# Nanobody edits against a winged helix-turn-helix domain-containing protein

The target is a winged helix-turn-helix domain-containing protein from Hyphomicrobiales.

Target sequence: MPTTYAFGPFRLDVDGQLLFRHSELLPLGGRAVGLLHLLIQNAGQVVSKDVLIETAWSGLVVEESNLSVQIAALRRSLSVEKGADCWIETLARRGYRYIGPEASKLGSEPVHTPPLIMPKKPSIAVLPFDNLSDDPQQEYVARASSKTSL

Starting nanobody, numbered sequentially rather than by an antibody scheme: QVQLQESGGGLVQAGGSLRLSCAASGRSISIYSVGWFRQAPGKEREFVAAISGIDGTTKYVDSVKGRFTISRDNSKNTVYLEMNSLKPEDTAVYYCGADLNLFRTSPRPREYDYWGQGTQVTVSS

Backbone model:
């Protein structure tokens, strides 16, 4: 069952490691997707830097600047929506907190959700791949659109 | 992502004891809340116990309180369920689940993101 979260105008496809705003796929690497998932799942709570690093770099020893780079990339992707970069709050010496709109888990266990449909190339010609790199700009995915009556 | 493997199940006489292990790999168990669930044939998966990731707060279903103890050993990347005074009603496949929300001890299976394969516990009279 695919796990998808909706918060404000955004959708996060956890299994596909994709972030959408309305119907537009946003560039975001897999590490930043993992950080976003952790933050929205712990909305309103301060998540320590150690927990965030363990989530995104499990088993690796990394500097806190690597975390800062991924948080900056996440904020940049959210900033396509005015004010959404502020939904990730920095708490000096403590960590980060998600303070944006409440995230709702989508997708029902008993009912198939249709797969997202990749649009043909009007603007982006890169197919989606799993991305485990530190570079959040390495993944490009064609826009997917879903407007259905519920 | 985290992979979970349960072990320690088996056949035991009523009144006996078992210790189940939920060993994590791929990720540290310390970044999850962990729950134990059980499923008897023909029944839904039911909550047994959970331990929060943030501070080790525990929760138990009433039928196991005083008999079962959940614990965490981060140095072994493992969560345990110590089961004492076992009853035939405890017979089930036991599953561990990992919840990315560190601050809760959820009794709801849908809130757990990752699951082990399960271990059989059979309590004979």
């Amino acid at each position: 069952m695919p796990t998808t979260y909706a918060f404000g105008p955004f959708r996060l496809d956890v299994d596909g490691q994709l972030l959408f705003r309305h119907s537009e796929l946003l560039p975001l690497g897999g590490r930043a997707v993992g950080l976003l998932h952790l933050l929205i799942q712990n909305a309103g709570q301060v998540v320590s830097k150690d927990v965030l690093i363990e989530t995104a770099w499990s088993g690796l020893v990394v500097e806190e600047s690597n975390l800062s780079v991924q948080i900056a990339a996440l904020r940049r992707s959210l900033s396509v929506e005015k004010g959404a970069d502020c939904w990730i709050e920095t708490l000096a010496r403590r960590g980060y907190r998600y303070i944006g709109p409440e995230a709702s888990k989508l997708g029902s266990e008993p009912v198939h959700t249709p797969p997202l449909i990749m649009p043909k190339k009007p603007s982006i010609a890169v197919l989606p791949f799993d991305n485990l790199s530190d570079d959040p700009q390495q993944e490009y995915v064609a826009r997917a659109s879903s407007k259905t009556s519920l | 992502q985290v992979q979970l493997q349960e072990s320690g199940g088996g056949l035991v006489q009523a009144g006996g004891s078992l210790r189940l292990s939920c060993a994590a790999s791929g990720r540290s168990i310390s970044i999850y809340s962990v729950g134990w669930f059980r499923q008897a044939p023909g029944k839904e998966r039911e909550f047994v116990a959970a331990i929060s990731g943030i501070d080790g707060t525990t929760k138990y279903v009433d039928s196991v309180k005083g008999r079962f103890t959940i614990s965490r050993d981060n140095s072994k990347n493992t969560v345990y369920l110590e089961m004492n005074s076992l009853k035939p009603e405890d017979t089930a496949v036991y599953y561990c689940g990992a919840d990315l929300n560190l601050f809760r001890t959820s009794p709801r299976p849908r809130e757990y993101d990752y699951w082990g394969q399960g271990t059989q516990v059979t309590v004979s009279s």

Every structure and outcome here comes from computational prediction, and no binding has been measured.

## Candidate 1: Gly53→Ala

The edit is Gly53→Ala, and its predicted effect is a tighter hold on the target. Neither glycine nor alanine makes a lasting target contact at this CDR2 position, but the binder settles differently. In its CDR3, Asp113 gains a salt bridge to target Lys105, and Leu102 takes over from Phe103 in packing against target Asn42. Alanine restricts the backbone more than glycine, so the benefit may come indirectly through loop shape. This candidate becomes the parent sequence, on which further edits are made.

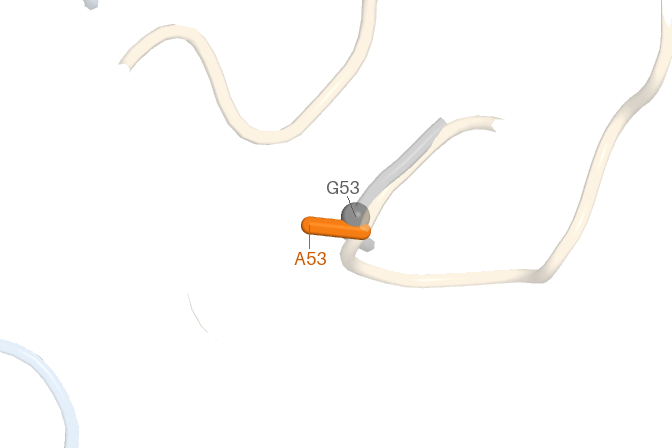
Gly53→Ala with the old binder laid onto the new pose, the old side chain gray and the new one orange; target residues, blue in close-ups, are too distant to appear here. These views use one predicted model apiece and draw its polar contacts as dashes; the text counts only contacts that most of the models share.

## Candidate 2: Asn101→Val

Introducing Asn101→Val into the binder sharply decreases its predicted affinity. In the parent sequence, this CDR3 asparagine hydrogen-bonds to the backbone of target Gln41. Valine's branched hydrocarbon side chain cannot make that bond, which may be why the binder can no longer be placed reliably. The edit is dropped.

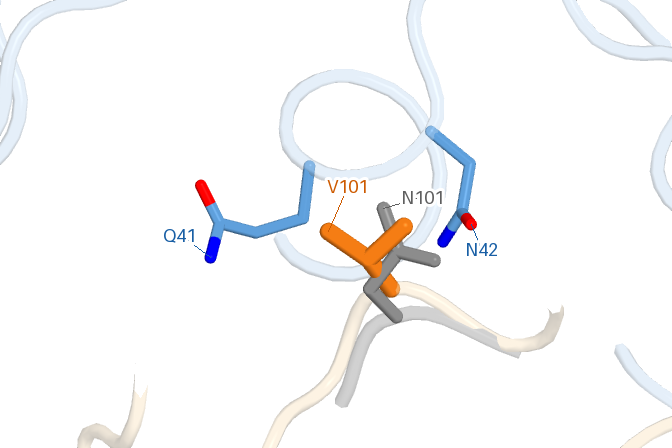
Binder edit Asn101→Val beside target Gln41 and Asn42.

## Candidate 3: Thr57→Ser + Tyr114→Phe

In the mutant Thr57→Ser + Tyr114→Phe, predicted target binding is enhanced. Binder position 57, in CDR2, has no stable contact before or after. In CDR3, Tyr114 lies against target His37, while Phe114 reaches target Val14 as well. The pose also adjusts, bringing binder Asp113 against target Thr3.

A ring without its hydroxyl plausibly suits the nonpolar valine better, although an indirect contribution from Ser57 cannot be excluded. Both edits enter the parent sequence.

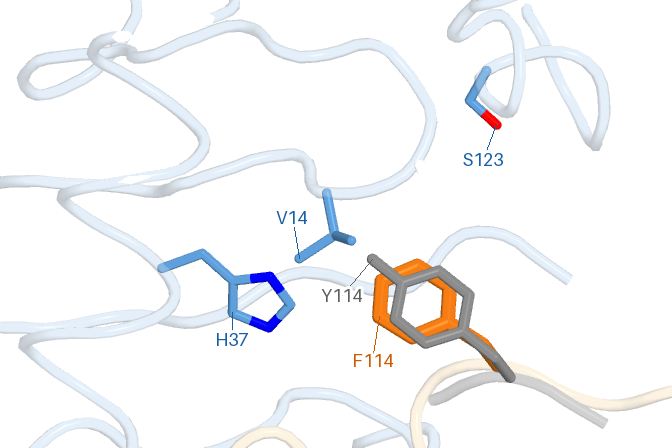
Binder edit Tyr114→Phe with target Val14, His37 and Ser123.

## Candidate 4: Asn101→Gln + Asp113→Tyr

When you put Asn101→Gln + Asp113→Tyr into the binder, computed affinity falls steeply. The parent's Asp113 rests against target Thr3 and Tyr5, hydrogen-bonds to Tyr5 and His37, and pairs with the positive charge of Lys105. Tyrosine replaces its compact carboxylate with a bulky neutral ring. Glutamine keeps the amide at binder position 101, but its extra length may spoil the bond to the backbone of target Gln41. No dependable pose emerges, and either edit could be responsible. Neither is kept.

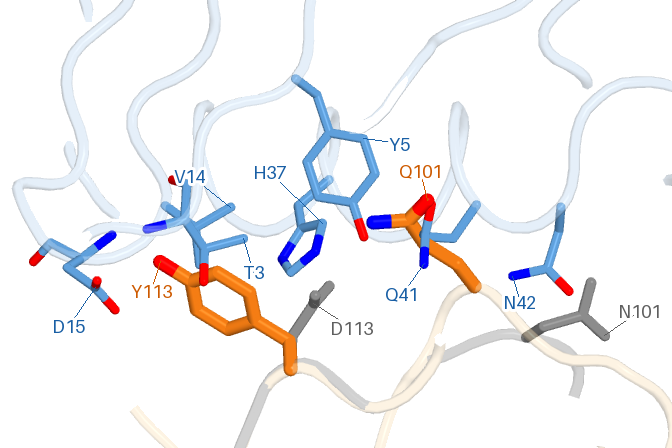
Asn101→Gln + Asp113→Tyr laid onto the parent's pose, with target Thr3, Tyr5, Val14, Asp15, His37, Gln41 and Asn42.

## Candidate 5: Ser28→Ala + Leu102→Val

According to the prediction, Ser28→Ala + Leu102→Val makes the binder worse at holding the target. In CDR1, Ala28 retains serine's packing against target Glu54 and its backbone hydrogen bond to target Ser58. In CDR3, Val102 keeps its backbone bond to target Asn42 but loses leucine's packing against that residue and Val51. The binder moves, and its Asp113 leaves target Thr3.

The contacts suggest that valine is too short here, though the pair does not separate the two edits. The parent sequence stays as it is.

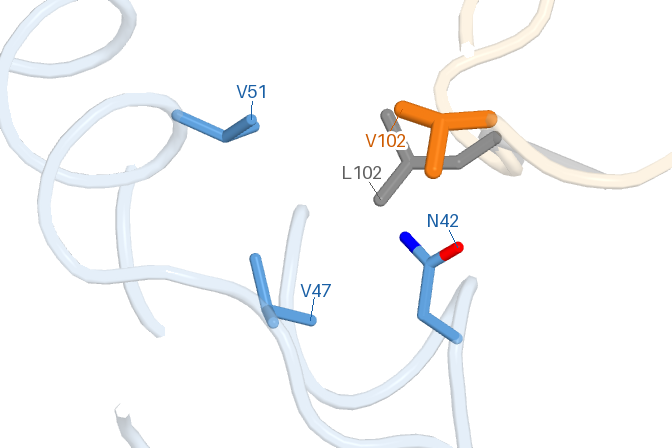
Binder edit Leu102→Val near target Asn42, Val47 and Val51.

## Candidate 6: Asp113→Asn

The edit is Asp113→Asn, and the modelled hold on the target is much looser. Asparagine is about the size of aspartate, but it is neutral and swaps an accepting oxygen for a donating nitrogen. It cannot form the salt bridge to target Lys105 and may upset the hydrogen bonds to target Tyr5 and His37. The complex is too uncertain to read contacts from, yet such a large loss from so small an edit suggests that the carboxylate itself matters. Asp113 stays.

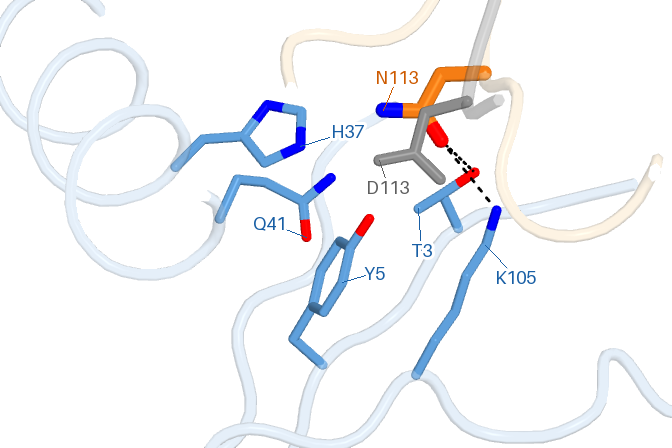
Binder edit Asp113→Asn among target Thr3, Tyr5, His37, Gln41 and Lys105.

## Candidate 7: Asn101→Ser

Introducing Asn101→Ser greatly decreases the binder's expected affinity. Serine only grazes target Gln41 and Asn42, and the hydrogen bond to the Gln41 backbone is gone. In the altered pose, binder Leu100 also loses its packing against that glutamine. Taken with the valine result, this suggests that the site needs a polar group at the reach asparagine provides. The edit is not carried forward.

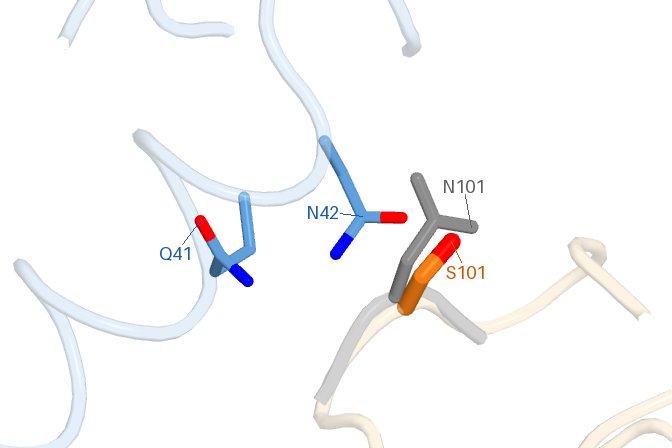
Asn101→Ser with the old binder laid onto the new pose, beside target Gln41 and Asn42.

## Candidate 8: Ser28→Asn + Tyr112→Pro

In the mutant Ser28→Asn + Tyr112→Pro, predicted binding is severely diminished. The parent's Ser28 contacts target Glu54 and Ser58, whereas its Tyr112, in CDR3, merely brushes target Lys105. The candidate has no trustworthy placement. Proline could distort the backbone next to binder Asp113, or the larger asparagine could fit poorly in CDR1, and the result cannot distinguish these possibilities. Both edits are discarded.

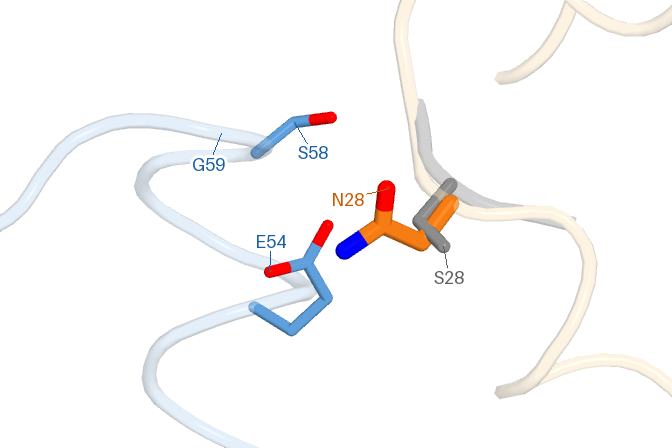
Ser28→Asn laid onto the parent's pose, with target Glu54, Ser58 and Gly59.

## Candidate 9: Leu100→Trp + Leu102→Pro

When you put Leu100→Trp + Leu102→Pro into the binder, predicted affinity drops a long way. In the parent's CDR3, Leu100 sits against target His37, Leu38 and Gln41, and Leu102 against target Asn42 and Val51. Both leucines also hydrogen-bond to Asn42 through their backbones. Tryptophan may be too large for this helical surface, while proline removes a backbone NH and constrains the loop. Without a credible pose, both explanations remain guesses. The parent sequence is retained.

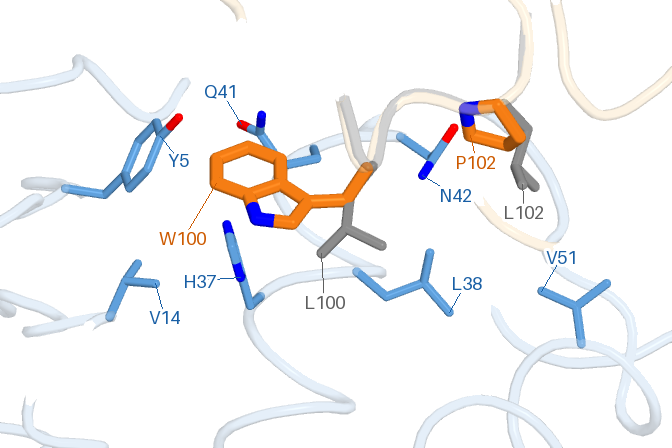
Leu100→Trp + Leu102→Pro laid onto the parent's pose, with target Tyr5, Val14, His37, Leu38, Gln41, Asn42 and Val51.

## Candidate 10: Ile31→Met + Asn101→Met

According to the prediction, Ile31→Met + Asn101→Met makes the binder far worse at holding the target. In CDR1, Ile31 touches target Glu54 and Thr55, but Met31 keeps only Glu54. Met101 loses the bond to the backbone of target Gln41 and hardly reaches Asn42.

As the binder repositions, its Asp99 and Arg104 gain hydrogen bonds to target Gln41, and its Glu111 backbone bonds to target Lys105. Meanwhile, binder Ser28, Leu102 and Asp113 lose packing against target Glu54, Val51 and Tyr5, respectively. The new bonds apparently do not compensate. Losing Asn101 is a likely cause, given the single edits there, though Met31 may contribute. Neither edit is kept.

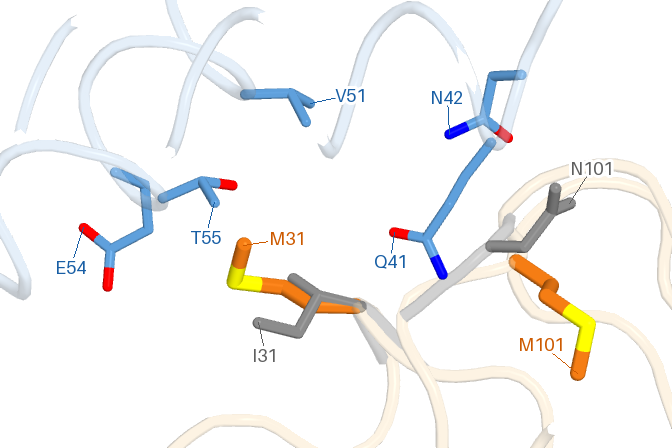
Ile31→Met + Asn101→Met with the old binder laid onto the new pose, showing target Gln41, Asn42, Val51, Glu54 and Thr55.

## Candidate 11: Leu100→Ser + Leu102→His

The edits are Leu100→Ser + Leu102→His, and the predicted hold becomes far looser. No well-defined complex results, so only the parent's contacts offer clues. Serine is probably too small to cover target His37, Leu38 and Gln41 as leucine does, and histidine would bring a polar ring toward the nonpolar target Val51. Their separate costs are unknown, and the parent sequence is unchanged.

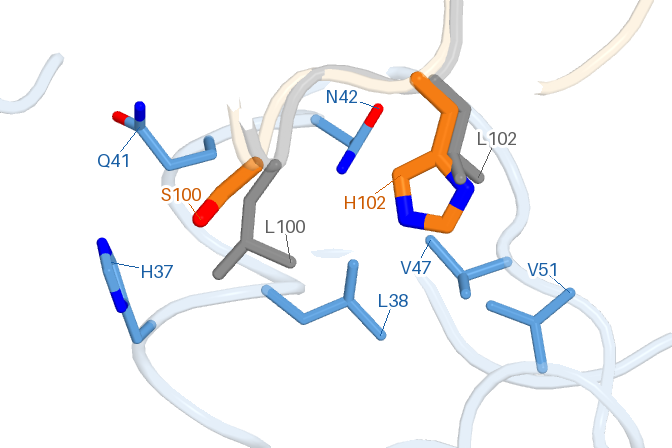
Leu100→Ser + Leu102→His laid onto the parent's pose, with target His37, Leu38, Gln41, Asn42, Val47 and Val51.

## Candidate 12: Ile31→Pro + Leu100→His

Introducing Ile31→Pro + Leu100→His increases the binder's predicted affinity. Pro31 stays against target Thr55 but gives up Glu54. His100 preserves leucine's packing against target His37, Leu38 and Gln41, keeps the backbone bond to Asn42, and additionally reaches Thr55.

A flat, polar ring may suit this partly polar patch, and proline may steady CDR1, but neither edit is tested alone. Both join the parent sequence.

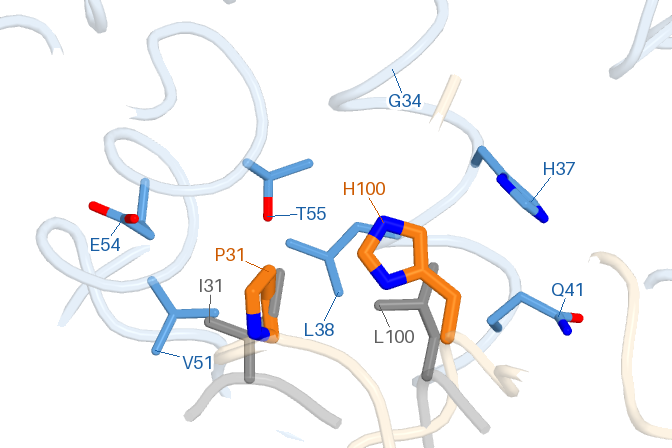
Binder edits Ile31→Pro + Leu100→His with target Gly34, His37, Leu38, Gln41, Val51, Glu54 and Thr55.

## Candidate 13: Ser30→Phe

In the mutant Ser30→Phe, computed target binding is greatly diminished. The parent's Ser30, in CDR1, makes only glancing contact with target Glu54. Phenylalanine lies against both Val51 and Glu54 of the target, and the pose changes. The contacts do not explain the loss, but they show that added packing need not improve a design. Ser30 stays.

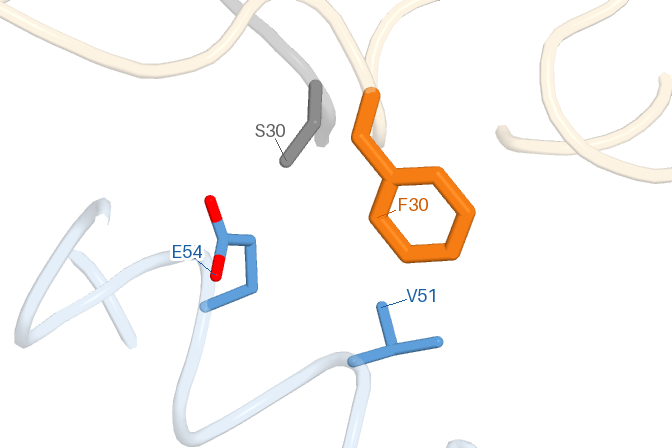
Binder edit Ser30→Phe next to target Val51 and Glu54.

## Candidate 14: Ser28→Thr + Phe114→Gly

When you put Ser28→Thr + Phe114→Gly into the binder, modelled affinity falls sharply. Thr28 packs and hydrogen-bonds with target Glu54, as serine does in the current parent, but loses the backbone bond to target Ser58. Binder Arg27 gains a bond to that serine. Gly114 has no side chain to replace the ring against target Val14 and His37.

The binder also shifts: its framework Gln1 loses a hydrogen bond to the backbone of target Val14, its His100 leaves target Leu38, and its Asp113 leaves target Thr3. Removing the ring plausibly unsettles this whole region, although Thr28 may share the responsibility. Both edits are dropped.

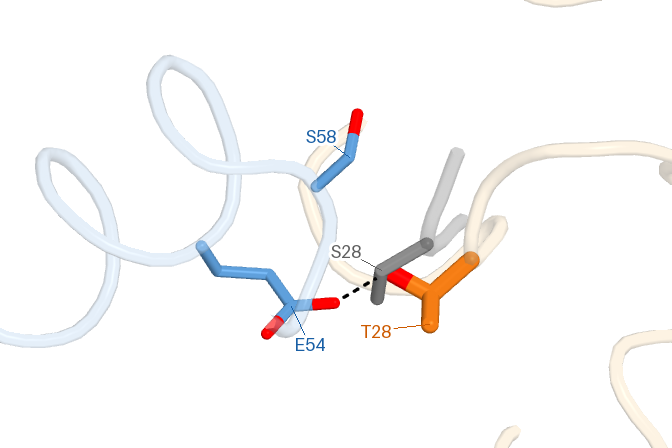
Binder edit Ser28→Thr beside target Glu54 and Ser58.

## Candidate 15: Asp113→Lys + Phe114→Glu

According to the prediction, Asp113→Lys + Phe114→Glu leaves the binder much worse at holding the target. Lysine would put a positive charge where aspartate pairs with target Lys105. Glutamate would put a negative charge where phenylalanine covers target Val14 and His37, with target Asp15 nearby. Either mismatch could explain why the candidate finds no convincing pose. The parent sequence stands.

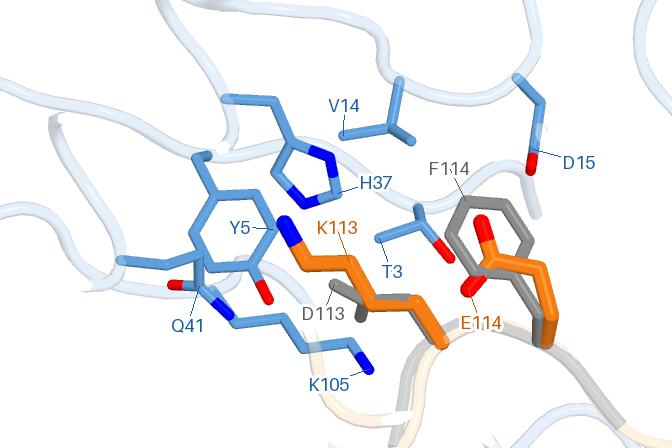
Asp113→Lys + Phe114→Glu laid onto the parent's pose, with target Thr3, Tyr5, Val14, Asp15, His37, Gln41 and Lys105.

## Candidate 16: Asp99→Gly + Phe114→Glu

The edits are Asp99→Gly + Phe114→Glu, and the expected hold on the target is much looser. The parent's Asp99 scarcely meets target Gln41, but glycine there could make CDR3 too flexible. Glu114 again removes the ring facing target Val14 and His37. The placement is unreliable even with binder Asp113 intact, which fits a role for that ring without isolating it. Neither edit is carried forward.

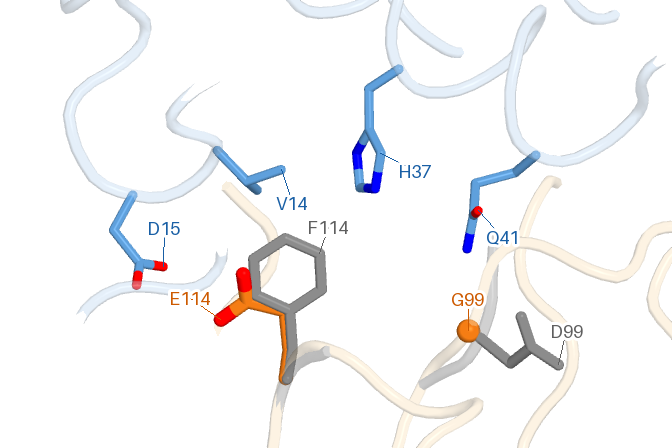
Asp99→Gly + Phe114→Glu laid onto the parent's pose, with target Val14, Asp15, His37 and Gln41.

## Candidate 17: Leu102→Val

Introducing Leu102→Val alone strongly decreases predicted affinity. In the current parent, Leu102 spans target Leu38, Asn42 and Val51 and bonds to Asn42 through its backbone. With valine, the binder has no dependable pose. Valine is also hydrophobic but is shorter and branches nearer the backbone, so reach and shape probably matter. This supports the reading of candidate 5, although the loss there is smaller, on a different parent and with a second edit. Leu102 stays.

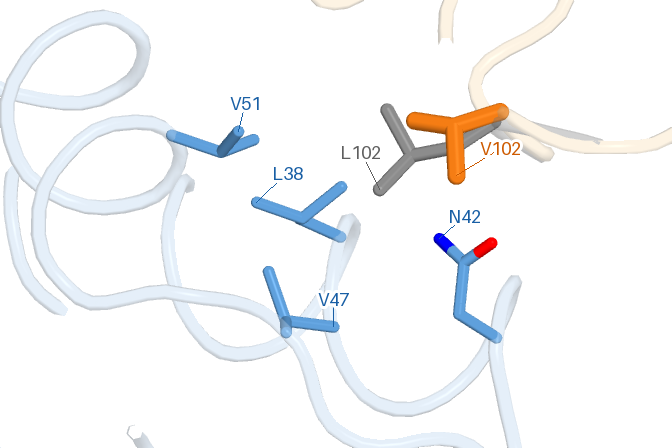
Leu102→Val laid onto the parent's pose, with target Leu38, Asn42, Val47 and Val51.

## The final design

The best design overall is candidate 12, which carries Gly53→Ala + Thr57→Ser + Tyr114→Phe + Ile31→Pro + Leu100→His. It is predicted to bind far better than the starting nanobody, and its interface is modelled with confidence.

Final sequence: QVQLQESGGGLVQAGGSLRLSCAASGRSISPYSVGWFRQAPGKEREFVAAISAIDGSTKYVDSVKGRFTISRDNSKNTVYLEMNSLKPEDTAVYYCGADHNLFRTSPRPREYDFWGQGTQVTVSS

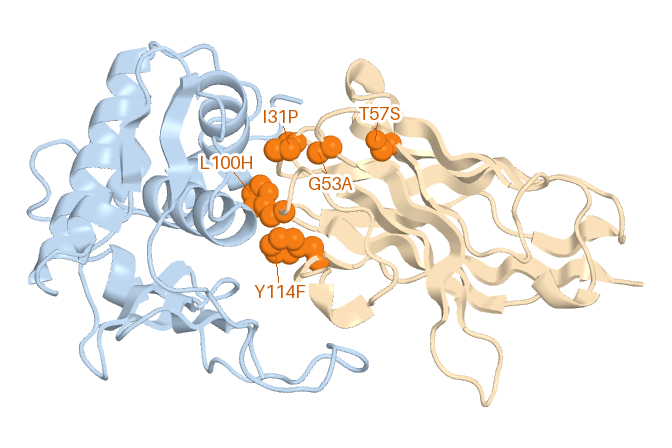
The whole final complex, with the target pale blue, the binder pale orange and the side chains that differ from the start as orange spheres.

## What this target wants from a binder

The predictions favor an interface carried mainly by CDR3, against the target helix running through His37 to Asn42. Binder position 100 accommodates leucine or histidine, with histidine present in the best design. Position 101 favors asparagine, which bonds to the backbone of target Gln41, and position 102 favors a hydrophobic side chain with leucine's reach to target Val51. Position 113 favors aspartate, whose carboxylate suits target Tyr5, His37 and Lys105. Position 114 appears to favor an aromatic ring, with phenylalanine covering target Val14 and His37.

In CDR1, the favored arrangement has Ser28 at target Glu54 and Ser58, Pro31 against target Thr55, and a small residue at position 30. Binder Gln1, Arg27, Phe103 and Arg110 also contact the target, but their preferences are untested.

The predictions argue against replacing binder Asn101, shortening Leu102, removing the charge of Asp113 or putting a bulky ring at position 30. Losing the ring at 114 and placing proline at 102 or 112 also look unfavorable, though that evidence comes only from paired edits.